The target is a DUF4189 domain-containing protein from Alcaligenaceae, possibly a single domain of it: MDCSVEGKVAFAQGHAYHFATVDAALAFHACVTGGGAVEQCAAQHGCTRRVELEDVEAQEEAERREDDRPGATP

The starting design is an antibody Fv: VH: QVQLVQSGAEVKKPGSSVKVSCKASGYMFTIFGIHWVRQAPGQGLEWMGIINTYYGRAYYNQRFKGRVTITADESTSTAYMELSSLRSEDTAVYYCARLDLDLKVLAYWGQGTLVTVSS VL: DIVMTQTPLSLSVTPGQPASISCRSSQSLVESNGDTYLHWYLQKPGQSPQLLIYKASNRASGVPDRFSGSGSGTDFTLKISRVEAEDVGVYYCMQNFGGLNTFGQGTKLEIK

Folding the sequences together gives this model.
């Protein structure tokens, strides 16, 4: 059962599932590791956004490149 | 080999509480939750809840209205189910159970603990 | 909550004859990837439940091939092609689709 929780986000089956609260994310984790269908567990516990992890990495990398354009300073 | 061994039968009076234990062996305790299921005499199986042994949090069937507390002690690889304010209709066999990783379904069951509630 | 309804609740079968048990869920138990979260258990007299069929149609290890499961969506069937004396007990369907597990009422199988 590869499922982990970090704050309001749970990671399962190559996706990041976002929740309104930490308790909802932990309930999702218990649902999945207890044998529930991942997408049904997400719906039941109020998942607000699901993001494919490869897409998250690509989007973060694109945003980093945009910040590195000439004229940008920290 | 996965084993779930439960505490022995108990006889209780109405209004008291009971705490049933489920000692797990043969696997790393925190990887799998422990489910609790009960069965009243001559009746069907009723799922009560699960303890998430990794995070130490329990999740319940709402039918038990906060009378059930499910906990775990990682140091002894033991899960507990405590039922309070006992009534005669709580007379049942109580089972603990664990998921099979590959099948994603309850496959390992304790031997059951009979709790009898009588005056 | 997902409601599971079994029929019949009691079944009396002559040894060697077939048996069929139906289970209906109040909503689909199929995830988008095709997996079906419907399972069958047998509880023999005086014993803990034993997994018989998982994901609608897969026999658990050690289960004889006279047991078969079928169905999809909301309607599921367990069949025993030739009932034997050791098949006596109560059969339960169970769903774990959303982690809040629900059992059917059970079907008691007896030998005539």
């Amino acid at each position: 059962m590869d499922c982990s929780v970090e704050g309001k986000v749970a990671f399962a089956q190559g996706h990041a599932y976002h929740f309104a609260t930490v308790d909802a994310a932990l309930a999702f984790h218990a649902c999945v590791t207890g044998g529930g269908a991942v997408e049904q567990c997400a719906a039941q516990h109020g998942c607000t956004r699901r993001v494919e992890l490869e897409d998250v990495e690509a989007q973060e990398e694109a945003e980093r490149r945009e910040d590195d354009r000439p004229g940008a300073t920290p | 080999q996965v084993q779930l061994v439960q505490s022995g039968a108990e006889v209780k009076k109405p209004g008291s509480s009971v705490k049933v234990s489920c000692k797990a062996s043969g696997y790393m305790f925190t990887i799998f939750g422990i489910h609790w299921v009960r069965q009243a005499p001559g009746q069907g199986l009723e799922w009560m809840g699960i303890i998430n042994t990794y995070y130490g949090r329990a999740y319940y069937n709402q039918r038990f209205k906060g009378r059930v507390t499910i906990t775990a002690d990682e140091s002894t690889s033991t899960a507990y189910m405590e039922l309070s304010s006992l009534r005669s209709e709580d007379t049942a066999v109580y089972y603990c159970a664990r998921l099979d990783l590959d099948l994603k379904v309850l496959a390992y069951w304790g031997q059951g603990t009979l709790v009898t509630v009588s005056s | 909550d997902i409601v599971m309804t079994q029929t019949p609740l009691s079944l009396s079968v002559t040894p060697g004859q077939p048996a069929s048990i139906s289970c209906r869920s109040s909503q689909s138990l199929v995830e988008s990837n095709g997996d079906t979260y419907l399972h069958w258990y047998l509880q023999k007299p005086g014993q803990s439940p034993q997994l018989l069929i998982y994901k609608a149609s897969n026999r658990a290890s050690g289960v004889p091939d006279r047991f078969s499961g079928s169905g999809s969506g909301t309607d599921f069937t367990l069949k025993i092609s030739r009932v034997e004396a050791e098949d006596v007990g109560v059969y339960y369907c169970m769903q774990n689709f959303g982690g809040l597990n629900t059992f059917g009422q059970g079907t008691k199988l007896e030998i005539k």

Binder residues carry H: (heavy) or L: (light) and are numbered sequentially along each chain; unprefixed residues are the target's. All structures and binding changes come from computational prediction, not measurement.

The Fv sits over two target helices and their connecting loop. Along the first helix, H:Arg57 forms a salt bridge with Asp23, H:Asn52 hydrogen-bonds to His29, and H:Tyr55 and H:Tyr59 cover Leu26, Ala27, His29 and Ala30. H:His35 and H:Leu99 meet Gly34. The light chain follows the loop into the second helix, from Gly35 to Gln44.

## Mutant 1: H:Leu99

Changing H:leucine 99 to glycine is predicted to be damaging. The leucine rests against Gly34 and Gly35, and without it the Fv has no reliable placement. Glycine probably leaves a gap and loosens CDR-H3.

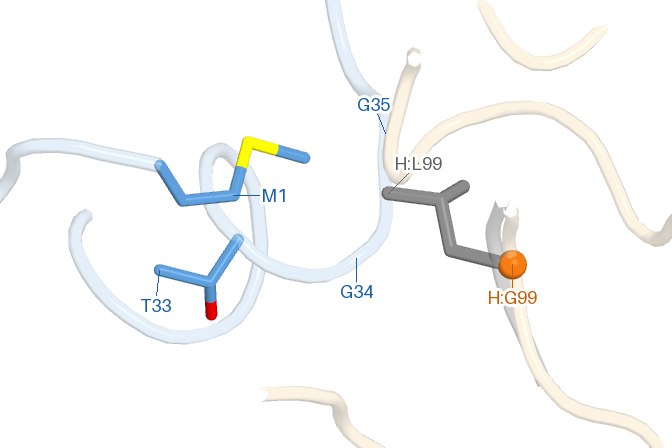
H:leucine 99 to glycine, overlaid on the earlier pose near Gly34 and Gly35, with old side chains gray, new ones orange and target residues blue. In every panel, a dashed line is a polar contact in that particular model; some don't hold up in repeat predictions, and the text doesn't count them.

## Mutant 2: H:Gly33, H:Leu99

H:glycine 33 to aspartate with H:leucine 99 to isoleucine gives a far better predicted binder, which becomes the current lead. Where glycine has no consistent contact, aspartate lies against Thr33 and hydrogen-bonds to it and to the Gly34 backbone. H:Asn52 also gains a bond to Thr33. Isoleucine trades leucine's glycine contacts for Met1. A carboxylate accepting hydrogen bonds at the helix end could explain the gain, though neither edit is tested alone.

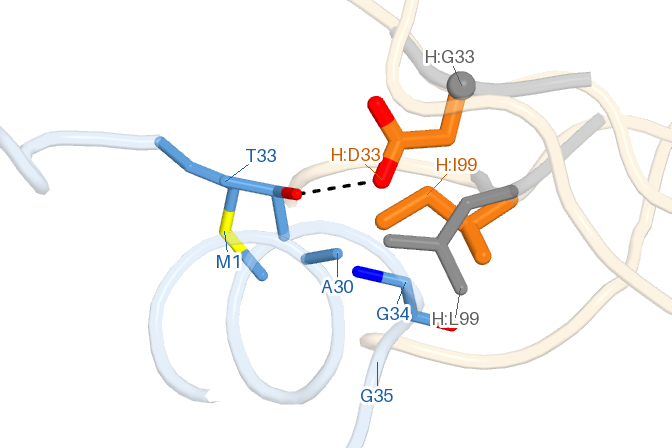
H:glycine 33 to aspartate and H:leucine 99 to isoleucine, with Met1, Thr33 and Gly34.

## Mutant 3: H:Asp33, H:Tyr55, L:Gly99

Together, H:aspartate 33 to asparagine, H:tyrosine 55 to phenylalanine and L:glycine 99 to isoleucine are predicted to be very damaging. They remove a charge beside Thr33, take the hydroxyl off the ring covering Leu26, and add branching beside a backbone bond to Gln44. The modelled complex is too uncertain to assign blame.

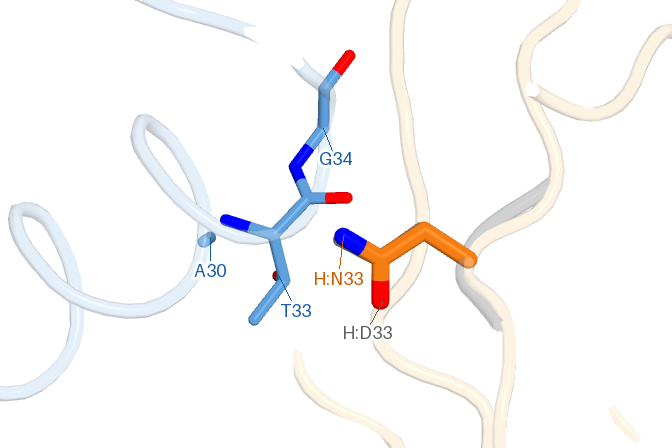
H:aspartate 33 to asparagine, overlaid near Thr33 and Gly34.

## Mutant 4: H:Lys104, L:Gly98

H:lysine 104 to threonine plus L:glycine 98 to leucine makes a much poorer predicted binder, with no dependable pose. Threonine may be too short to keep lysine's contacts with Met1, Gly35 and the Gly36 backbone. Leucine may crowd a spot where glycine only grazes Cys31, Gly36, Gln40 and Gln44.

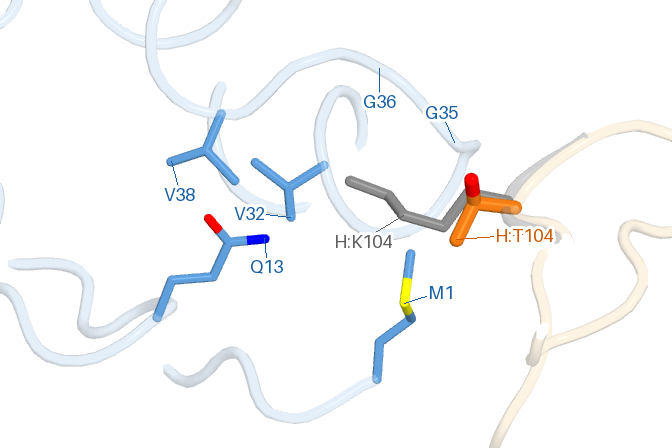
H:lysine 104 to threonine, overlaid near Met1, Gly35 and Gly36.

## Mutant 5: H:Tyr55, H:Ile99, L:Gly99

Combining H:tyrosine 55 to aspartate, H:isoleucine 99 to proline and L:glycine 99 to arginine is predicted to be severely damaging. The pose is unresolved. Possible causes include losing the ring over Leu26 and His29, constraining the backbone near Met1, and adding a bulky charge near Gln44.

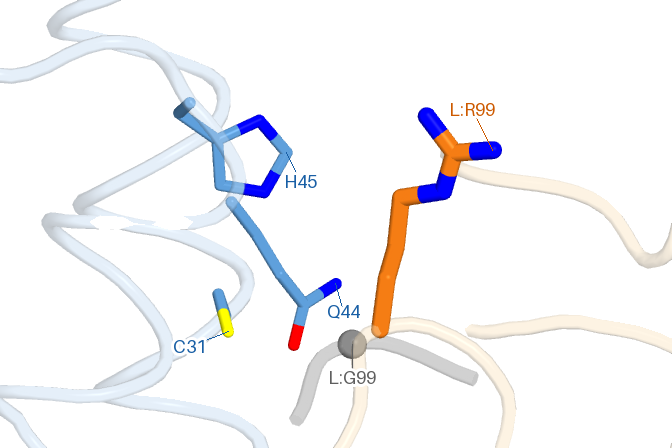
L:glycine 99 to arginine, overlaid near Cys31, Gln44 and His45.

## Mutant 6: L:Gly99

L:glycine 99 to methionine is predicted to be advantageous and joins the current lead. The backbone bond to Gln44 survives, and the new side chain settles against Ala30 and Cys31. Flexible and nonpolar, methionine appears to fill a hydrophobic patch that glycine leaves bare.

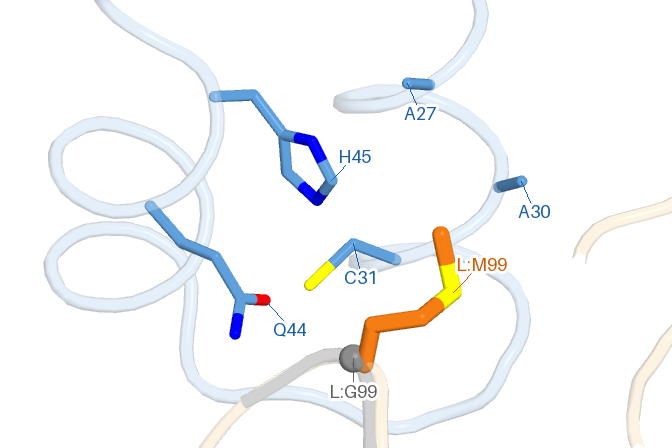
L:glycine 99 to methionine, with Ala30, Cys31 and Gln44.

## Mutant 7: L:Glu31

With L:glutamate 31 to tyrosine, the Fv is a far poorer predicted binder. Glutamate touches Ala37 and Glu39 and hydrogen-bonds to the backbone of Val38 and Glu39. Exposed amides at the start of a helix suit a carboxylate, and tyrosine, which yields no trustworthy pose, probably cannot replace this cap.

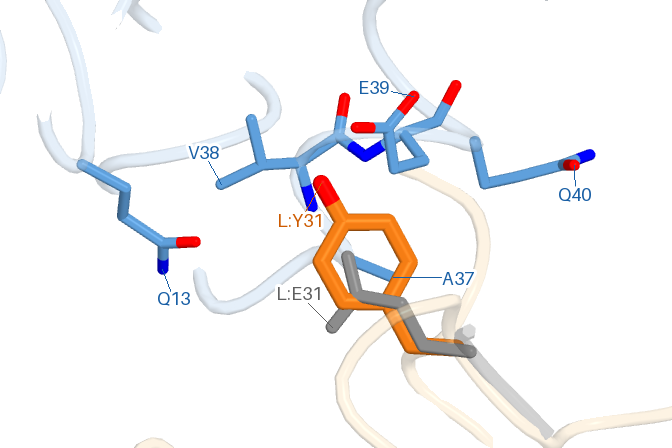
L:glutamate 31 to tyrosine, overlaid near Ala37, Val38 and Glu39.

## Mutant 8: H:Asp33, H:Lys104, L:Met99

For H:aspartate 33 to alanine, H:lysine 104 to arginine and L:methionine 99 to glycine, the predicted effect is strongly damaging. Alanine gives up the bonds to Thr33 and Gly34, H:Asn52 loses its Thr33 bond, and glycine uncovers Ala30 and Cys31. Arginine adds contacts with Met1 and the Val32 backbone, and H:Ile99 gains Gly34 and Gly35, but the losses seem to dominate.

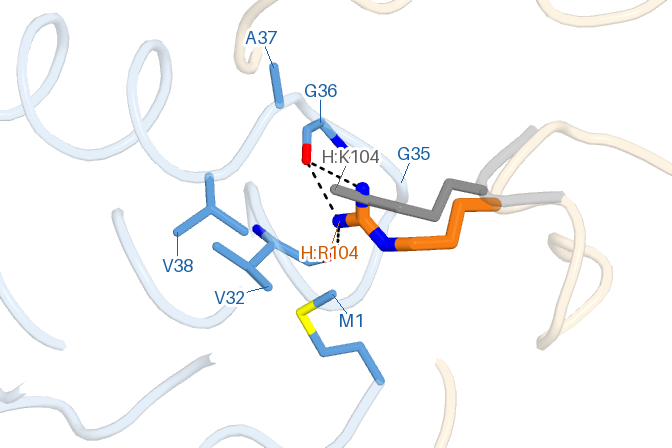
H:lysine 104 to arginine near Met1, Val32 and Gly36, with the old binder overlaid on the new pose.

## Mutant 9: H:Asn52, L:Ser32

Pairing H:asparagine 52 to glutamine with L:serine 32 to lysine produces a much poorer predicted binder whose placement is uncertain. Asparagine bridges His29 and Thr33, a fit that a longer amide may spoil. Serine only brushes Glu39, and any attraction lysine offers there does not rescue the pair.

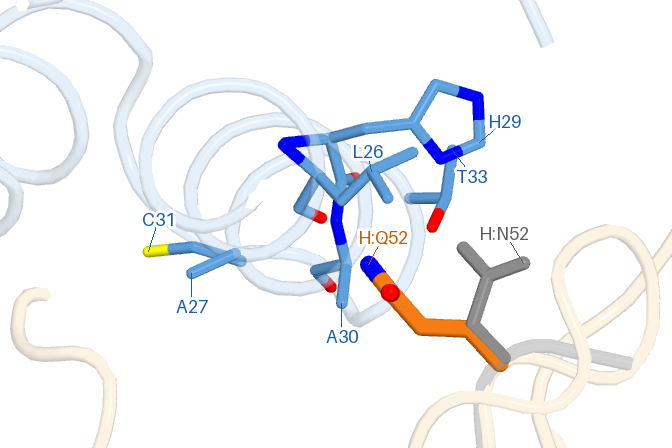
H:asparagine 52 to glutamine, overlaid near His29 and Thr33.

## Mutant 10: H:Tyr55, H:Lys104, L:Met99

H:tyrosine 55 to phenylalanine, H:lysine 104 to glutamine and L:methionine 99 to proline are jointly predicted to be highly damaging. No clear pose emerges. Phenylalanine keeps the ring, but glutamine removes the charge near Gly36, and proline may disrupt both methionine's packing site and the backbone bond to Gln44.

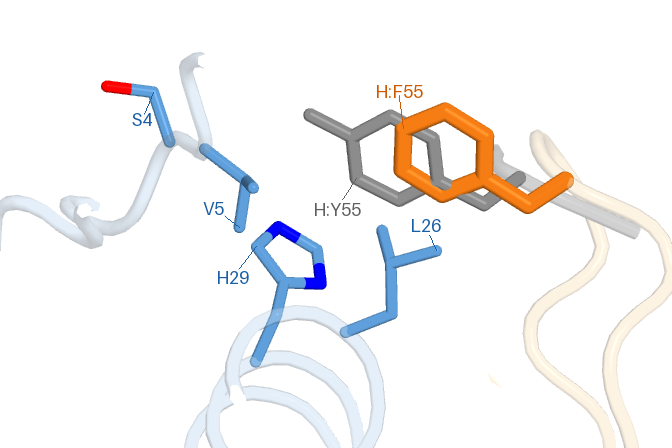
H:tyrosine 55 to phenylalanine, overlaid near Val5, Leu26 and His29.

## Mutant 11: H:Asp33, H:Asn52, H:Tyr55

H:aspartate 33 to arginine, H:asparagine 52 to glycine and H:tyrosine 55 to arginine leave a far poorer predicted binder. The bonds to His29, Thr33 and Gly34 disappear and the Fv docks differently, with H:Arg33 pairing with Glu60 and Glu63, and H:Arg55 with Glu54. These salt bridges apparently cannot replace the original network.

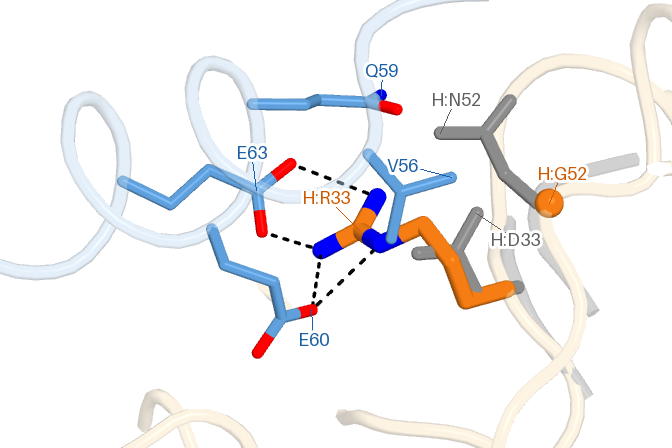
H:aspartate 33 to arginine and H:asparagine 52 to glycine near Val56, Glu60 and Glu63, with the old binder overlaid on the new pose.

## Mutant 12: H:Arg57

Alone, H:arginine 57 to asparagine is predicted to be very damaging. A short, neutral side chain cannot keep the salt bridge to Asp23, and the pose becomes doubtful, suggesting that this charge pair anchors the interface.

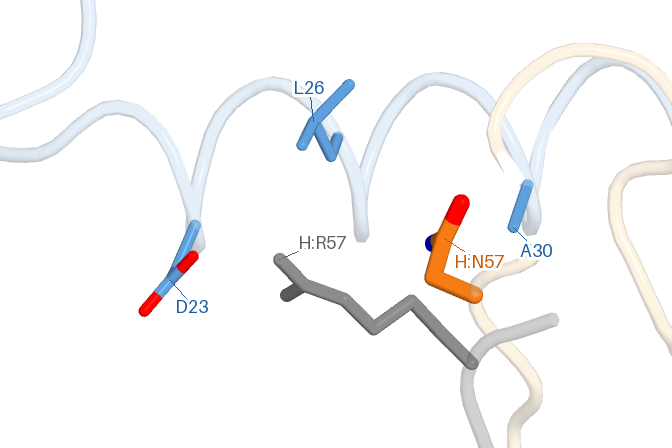
H:arginine 57 to asparagine, with Asp23 and Leu26.

## Mutant 13: H:Lys104, L:Met99

After H:lysine 104 to asparagine and L:methionine 99 to tyrosine, the design is a much poorer predicted binder and cannot be reliably placed. Asparagine may fall short of Gly36, while a rigid ring may not fit against Ala30 and Cys31.

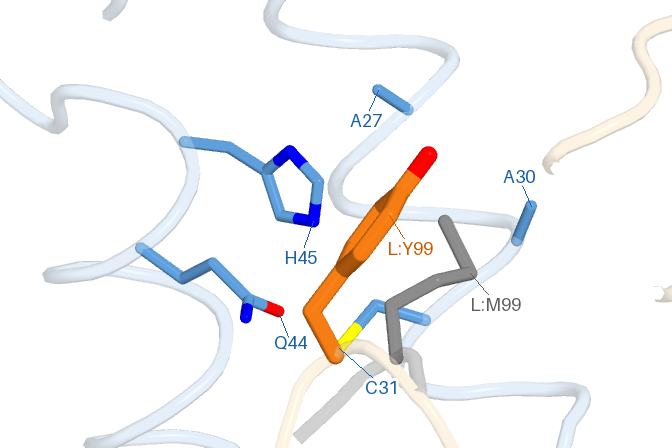
L:methionine 99 to tyrosine, overlaid near Ala30, Cys31 and Gln44.

## Mutant 14: H:Leu101, H:Leu103, H:Lys104

H:leucine 101 to serine, H:leucine 103 to isoleucine and H:lysine 104 to arginine are together predicted to be advantageous, and all enter the current lead. Arginine keeps lysine's contacts with Gly35 and Gly36, reaches Met1 and bonds to the Val32 backbone. Serine largely releases Met1, neither residue at H:103 engages the target consistently, and H:Tyr59 loses its bond to Leu26. Arginine's multiple hydrogen-bond donors plausibly suit the backbone carbonyls here, but the edit is not isolated and does not rescue mutant 8.

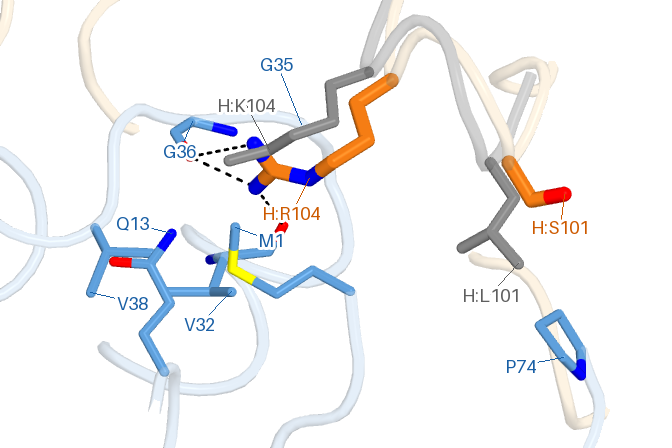
H:lysine 104 to arginine and H:leucine 101 to serine, with Met1, Val32 and Gly36.

## Mutant 15: H:Tyr55

By itself, H:tyrosine 55 to phenylalanine is predicted to be tolerated, with essentially no change, so the current lead keeps tyrosine. Both rings cover Val5, Leu26 and His29. The hydroxyl looks dispensable, which points to the other edits in mutants 3 and 10.

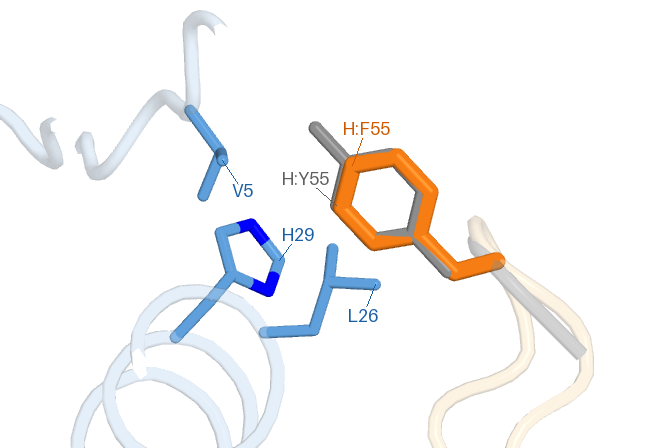
H:tyrosine 55 to phenylalanine, with Val5, Leu26 and His29.

## What the target wants

Mutant 14, which also carries the edits of mutants 2 and 6, is the best overall and a far better predicted binder than the start, with a confidently modelled interface: VH: QVQLVQSGAEVKKPGSSVKVSCKASGYMFTIFDIHWVRQAPGQGLEWMGIINTYYGRAYYNQRFKGRVTITADESTSTAYMELSSLRSEDTAVYYCARIDSDIRVLAYWGQGTLVTVSS VL: DIVMTQTPLSLSVTPGQPASISCRSSQSLVESNGDTYLHWYLQKPGQSPQLLIYKASNRASGVPDRFSGSGSGTDFTLKISRVEAEDVGVYYCMQNFGMLNTFGQGTKLEIK

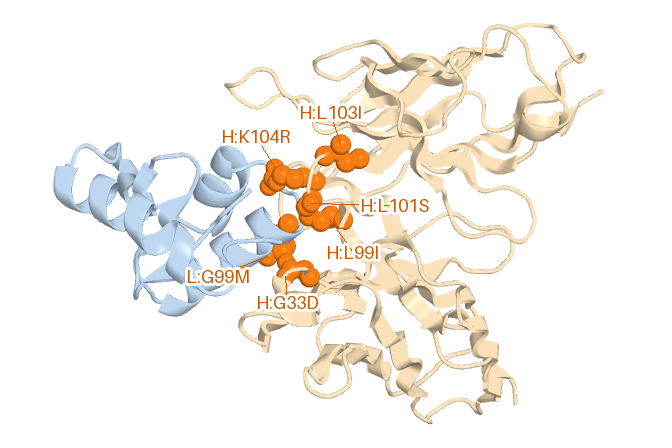
The final complex, with the target pale blue, the binder pale orange and side chains that differ from the start as orange spheres.

The predictions favor polar groups matched to the target's exposed backbone: aspartate at H:33 for Gly34 and neighbouring Thr33, glutamate at L:31 for Val38 and Glu39, and a long, positive side chain at H:104 for Val32 and Gly36. They also favor keeping H:Asn52 between His29 and Thr33, and H:Arg57 opposite Asp23. Packing is best supplied by an aromatic ring at H:55 and methionine at L:99, against Ala30, Cys31 and His45.

Single edits argue against glycine at H:99, tyrosine at L:31 and asparagine at H:57. Less certainly, combined edits argue against replacing H:Asp33 or H:Asn52, shortening H:104, enlarging L:Gly98, or putting branched, rigid or charged residues at L:99.